The target was protoporphyrinogen oxidase from Euryarchaeota, with the sequence: MTDTILVAYATRYGSTAEVAEAVGDELRKAGAEVDVQPIDDIQGLSRYQAVIIGSPIYMGKWLPEAQVFVERHQQYLRGIPVAYFAVGLTVAGATPDAIRKAEASMGQVRMLVNPVDIGIFPGRLESSRLSVADRAITKLIRAKTGDFRDWEAVRAWAQALRPKIARA

The starting binder was a 120-residue nanobody (VHH): EVQLVESGGGVVQPGGSLRLSCAASGFTVSNANLYWYRQAAGIERELIASINVEGSTDYVDSVKGRFTISRDNSENTMYLQMNSLRAEDTGLYYCAAFGAVSRGAFRQYWGQGTLVTVSS

The site comprised a helical face of the target, including Ile99, Ala102, Glu103 and Arg110, a strand spanning Asp117 to Pro122, and their surroundings. The binder's CDR3 loop formed backbone hydrogen bonds with the strand, while CDR1 and CDR2 met the helical face. Numbering is sequential along each chain and follows no antibody scheme. All structures and outcomes were computed, and none was measured experimentally.

The first trial combined Phe106Trp and Gln108Leu in CDR3, and the variant was predicted to perform worse against the target than the starting design. Phe106 had rested against target Ala98, Ile99, Ala102 and Ile120, and both original residues had hydrogen-bonded to the strand through their backbones. The variant could not be placed reliably. Tryptophan may have been too large, but neither substitution was isolated.

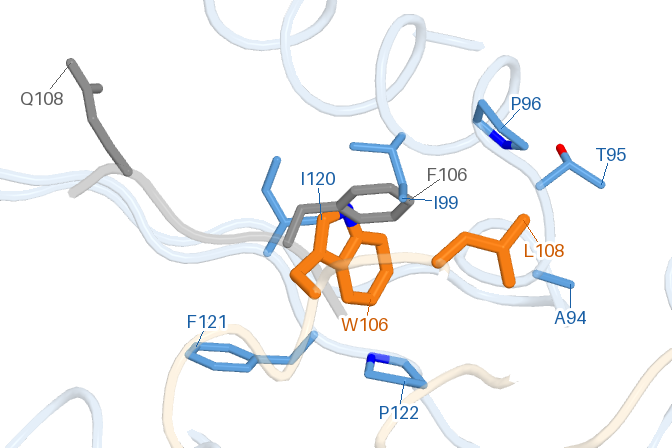
Phe106Trp and Gln108Leu near target Ile99, Ile120 and Phe121, with old side chains gray, new ones orange and target residues blue. Each close-up shows one of several predicted models, with close polar atoms joined by dashes; the text counts only contacts that most of the models share.

Carrying Asn33Leu in CDR1, the modelled complex appeared about as stable as that of the current lead, still the starting design. A hydrogen bond to target Glu103 gave way to packing against Ile99 and Glu103, apparently an even exchange. The substitution was not retained.

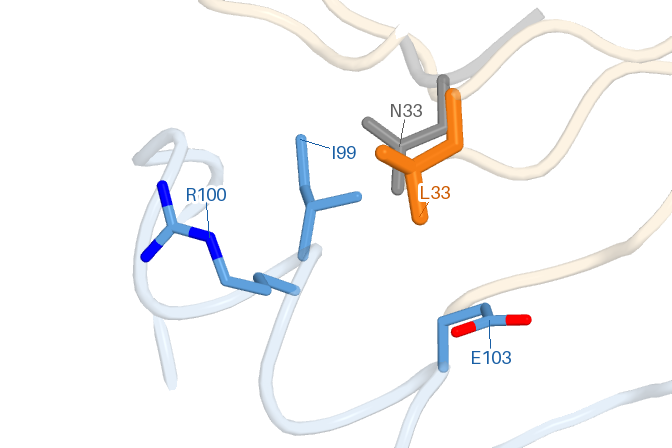
Asn33Leu beside target Ile99, Arg100 and Glu103.

The predicted effect of Phe106Asp with Arg107Gln, both in CDR3, was weaker binding. The pair removed the aromatic ring from the target's hydrophobic patch and the arginine that had lain against target Trp157, and no dependable binding geometry emerged. Burying a carboxylate among nonpolar residues is generally costly, although either change could have contributed.

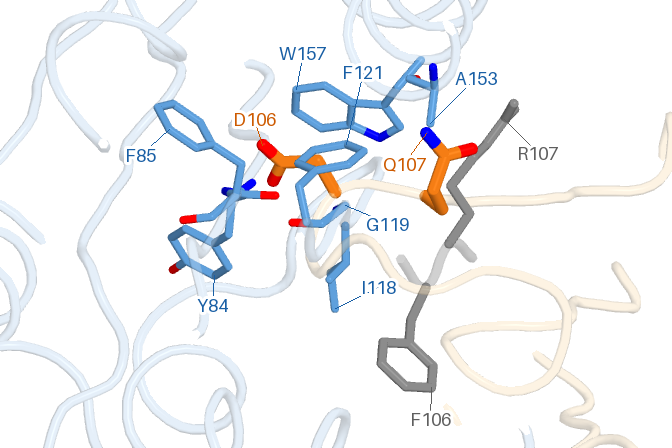
Phe106Asp and Arg107Gln overlaid on the earlier pose, with target Ile118, Phe121 and Trp157.

The computed effect of the CDR3 pair Ala100Tyr and Arg103Trp, judged against the current lead, was a reduction in binding. Ala100 had contacted target Ala94, while Arg103 had packed against Val91 and hydrogen-bonded to its backbone. This target loop may have lacked room for bulky rings, but the variant's position was too uncertain to tell.

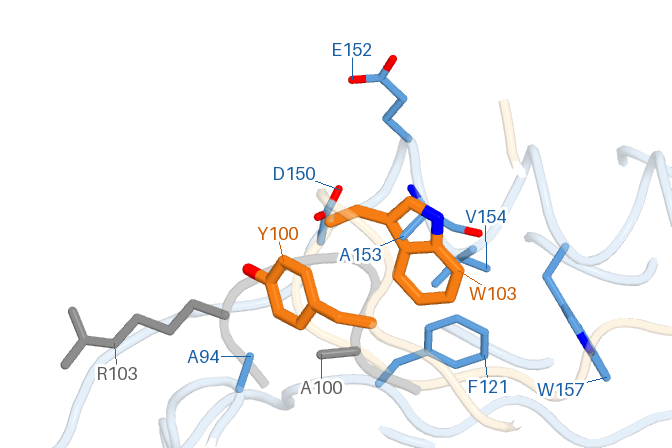
Ala100Tyr and Arg103Trp overlaid on the earlier pose, with target Ala94, Phe121 and Asp150.

According to the prediction, the CDR1 variant Asn31Leu bound much like the current lead. Asn31 had only grazed target Ile99, and leucine merely brushed Ala94 and Ile99, suggesting a position too peripheral to reward added hydrophobicity. Asparagine was kept.

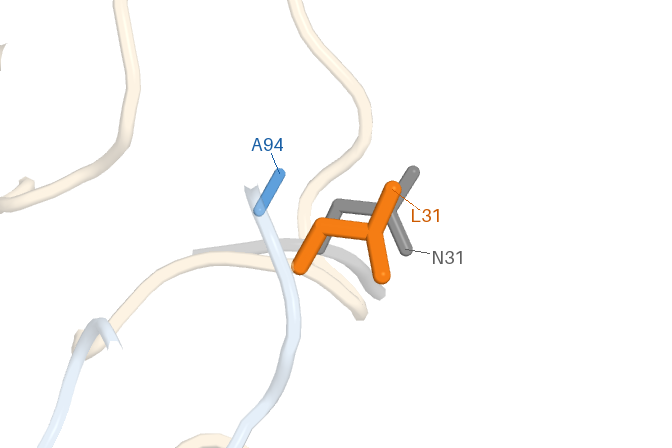
Asn31Leu beside target Ala94.

Against the target, the CDR3 variant Gln108Phe was predicted to perform on par with the current lead. Phenylalanine preserved the backbone hydrogen bond to target Ile118 and added packing against Arg110 and Ile118. These extra contacts brought no evident benefit, and the substitution was set aside.

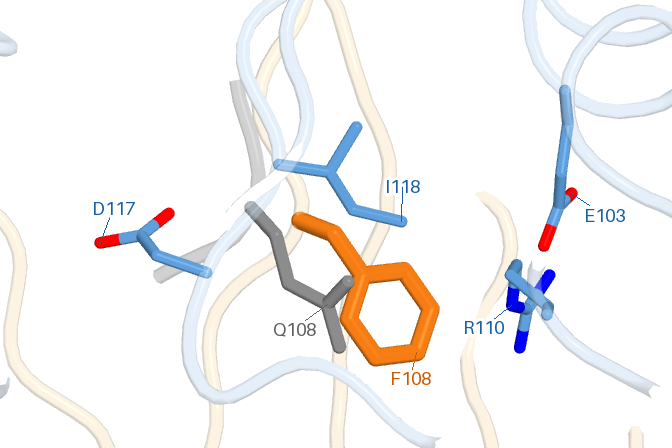
Gln108Phe beside target Arg110, Asp117 and Ile118.

With Val53Phe in CDR2 and Phe106Gln in CDR3, the modelled complex appeared less stable than that of the current lead. Val53 had contacted target Pro96, and Phe106 had occupied the patch around Ile99 and Ile120. The variant had no well-defined placement. As in the earlier trials replacing Phe106, a second substitution prevented assigning the decline to that position alone.

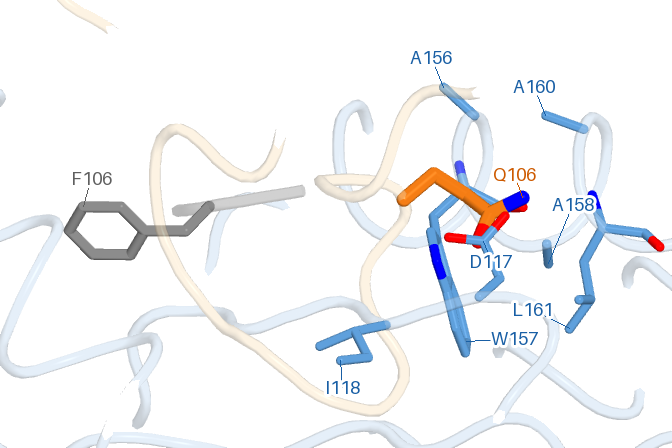
Phe106Gln overlaid on the earlier pose, with target Asp117, Ile118 and Trp157.

The expected effect of Phe98Tyr with Arg107Trp, both in CDR3, was that binding weakened. Phe98 had packed against target Ile99, Ala102, Glu103 and Ile120, and Arg107 against Trp157. A buried hydroxyl or a rigid indole might have fitted poorly, but the new contacts could not be established.

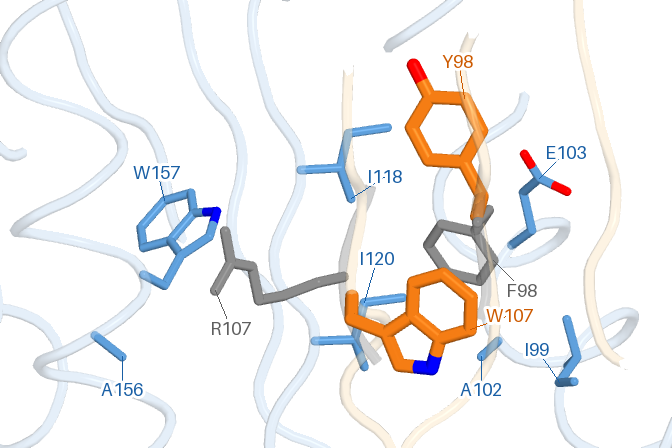
Phe98Tyr and Arg107Trp overlaid on the earlier pose, with target Ile99, Ile120 and Trp157.

Judged against the current lead, Val101Glu in CDR3 reduced predicted binding. Val101 had made no consistent target contact and the variant's orientation was unresolved, so contacts did not explain the result. An effect of the added charge or of altered loop shape remained possible.

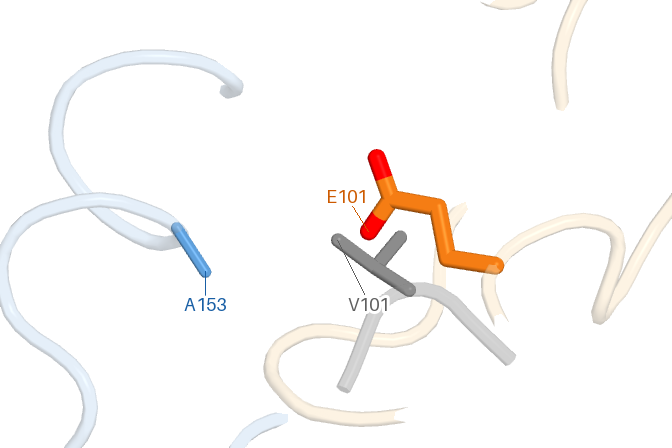
Val101Glu overlaid on the earlier pose, with target Ala153.

According to the prediction, the variant combining Ala105Ile and Gln108Leu in CDR3 bound far better than the current lead, and replaced it. Ala105 had contacted target Phe121, whereas isoleucine also reached Pro122 and Asp150. Leu108 kept the backbone hydrogen bond to target Ile118 and packed against that residue. Elsewhere, binder Arg107 gained a salt bridge with target Asp117, and binder Ser102 lost its hydrogen bond to Asp150. The aliphatic side chains plausibly seated CDR3 more snugly along the strand, although their contributions were not separated.

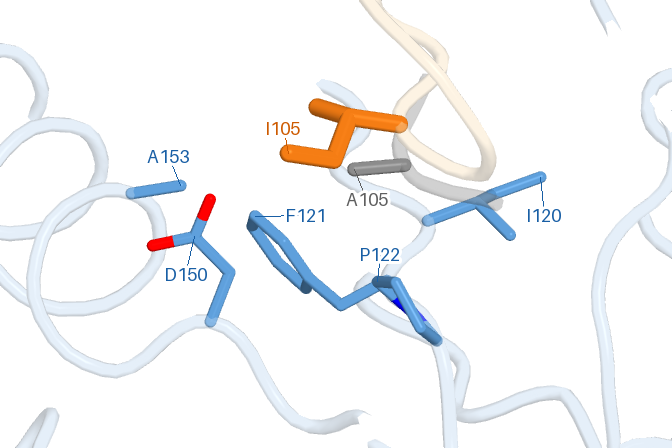
Ala105Ile beside target Phe121, Pro122 and Asp150.

Against the target, the Leu108Glu variant was predicted to perform far worse than the current lead. Leucine had lain against target Ile118, and with glutamate no reliable arrangement was found. Because glutamine, phenylalanine and leucine had each been accommodated here, negative charge near that nonpolar residue was the likeliest difficulty.

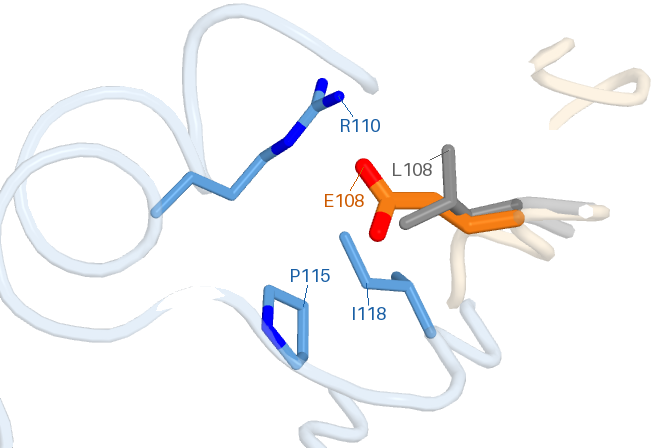
Leu108Glu overlaid on the earlier pose, with target Arg110, Pro115 and Ile118.

Carrying Val53Met in CDR2, the modelled complex appeared about as stable as that of the current lead. Both side chains contacted target Pro96 and Ile99, so the longer methionine reached nothing new. Valine was kept.

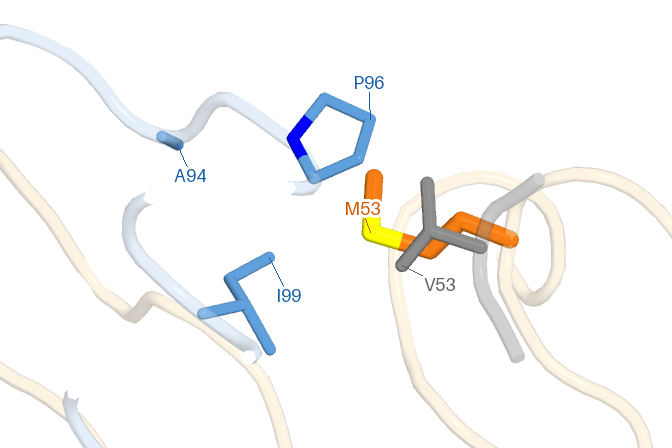
Val53Met beside target Ala94, Pro96 and Ile99.

The expected effect of Gly104Arg in CDR3 was that binding became neither stronger nor weaker. Glycine had only skimmed the target in the current lead, whereas arginine packed against target Ala92, Pro122 and Phe148. Binder Arg103 also gained a backbone hydrogen bond with target Gly93, and binder Leu108 reached Arg110. The cost of ordering and desolvating a long, charged side chain may have offset these gains, and the substitution was not adopted.

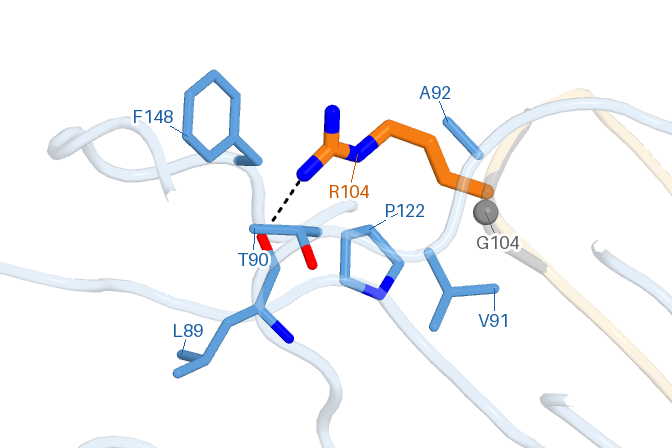
Gly104Arg beside target Ala92, Pro122 and Phe148.

The computed effect of Asn33Val in CDR1 was an improvement in binding, and this variant became the current lead. Valine exchanged the hydrogen bond to target Glu103 for packing against it. Nearby, binder Tyr35 lost its packing against Glu103 but gained a hydrogen bond to target Arg110. Since leucine had been neutral here, valine's compact, branched shape may have mattered more than hydrophobicity, although the two were tried in different backgrounds.

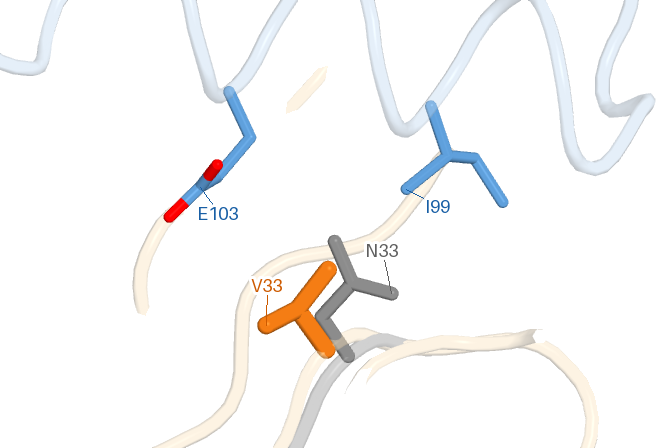
Asn33Val beside target Ile99 and Glu103.

According to the prediction, the variant with Arg103Tyr and Arg107Ser in CDR3 bound worse than the current lead. Arg103 had rested against target Val91, whereas tyrosine only grazed Pro122. Ser107 kept a hydrogen bond to the backbone of target Ile118 and removed a positive charge near Lys164, but it gave up the Trp157 packing and replaced the Asp117 salt bridge with a hydrogen bond. Binder Gly104 also lost a backbone hydrogen bond to target Ala92. Either substitution could have caused the decline.

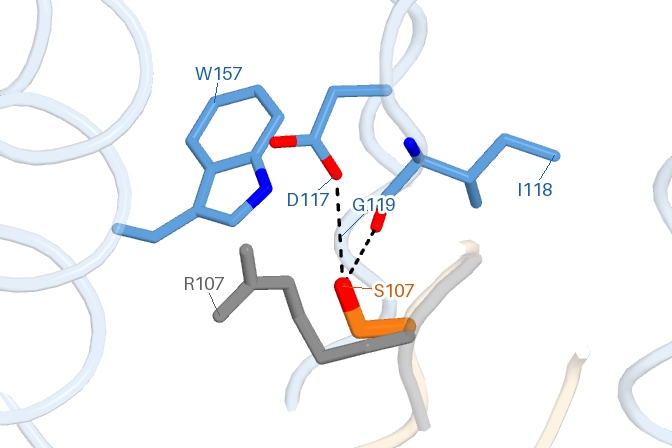
Arg107Ser beside target Asp117, Ile118 and Trp157.

The best design overall carried Asn33Val, Ala105Ile and Gln108Leu. It was predicted to bind far better than the starting design, and its interface was modelled with moderate confidence. Its sequence was: EVQLVESGGGVVQPGGSLRLSCAASGFTVSNAVLYWYRQAAGIERELIASINVEGSTDYVDSVKGRFTISRDNSENTMYLQMNSLRAEDTGLYYCAAFGAVSRGIFRLYWGQGTLVTVSS

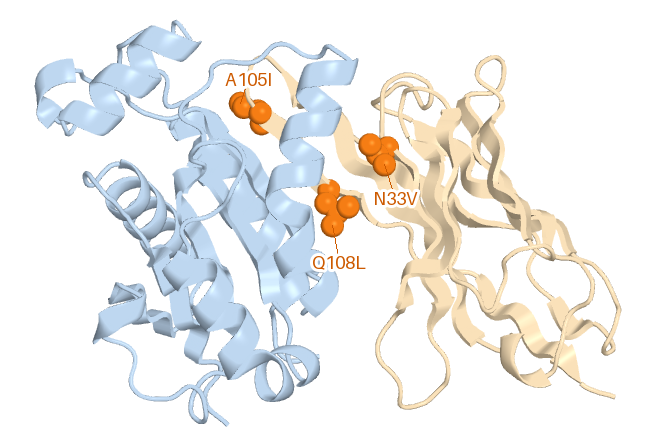
The final complex, with the target pale blue, the binder pale orange and the side chains that differ from the start as orange spheres.

Taken together, the predictions favored a CDR3 paired with the target strand through the backbones of binder positions 106 and 108. Aliphatic side chains at 105 and 108, beneficial as a pair, covered target Phe121, Pro122 and Ile118. Binder Phe98 and Phe106 occupied the hydrophobic patch around target Ile99, Ala102 and Ile120, while binder Arg107 supplied a positive charge for Asp117 and a long side chain for Trp157. On the helical face, the preferred arrangement had a compact valine at binder position 33, with Tyr35 hydrogen-bonded to target Glu103 and Arg110, and Tyr37 to Arg110. Binder Glu44 and Glu54 added salt bridges to target Arg78 and Arg100, respectively.

The predictions disfavored glutamate at binder positions 101 and 108, and gave no reward for the larger side chains tried at 53 and 104 or for leucine at 31. They also argued for preserving binder Phe98, Ala100, Arg103, Phe106 and Arg107, although that evidence came entirely from paired substitutions.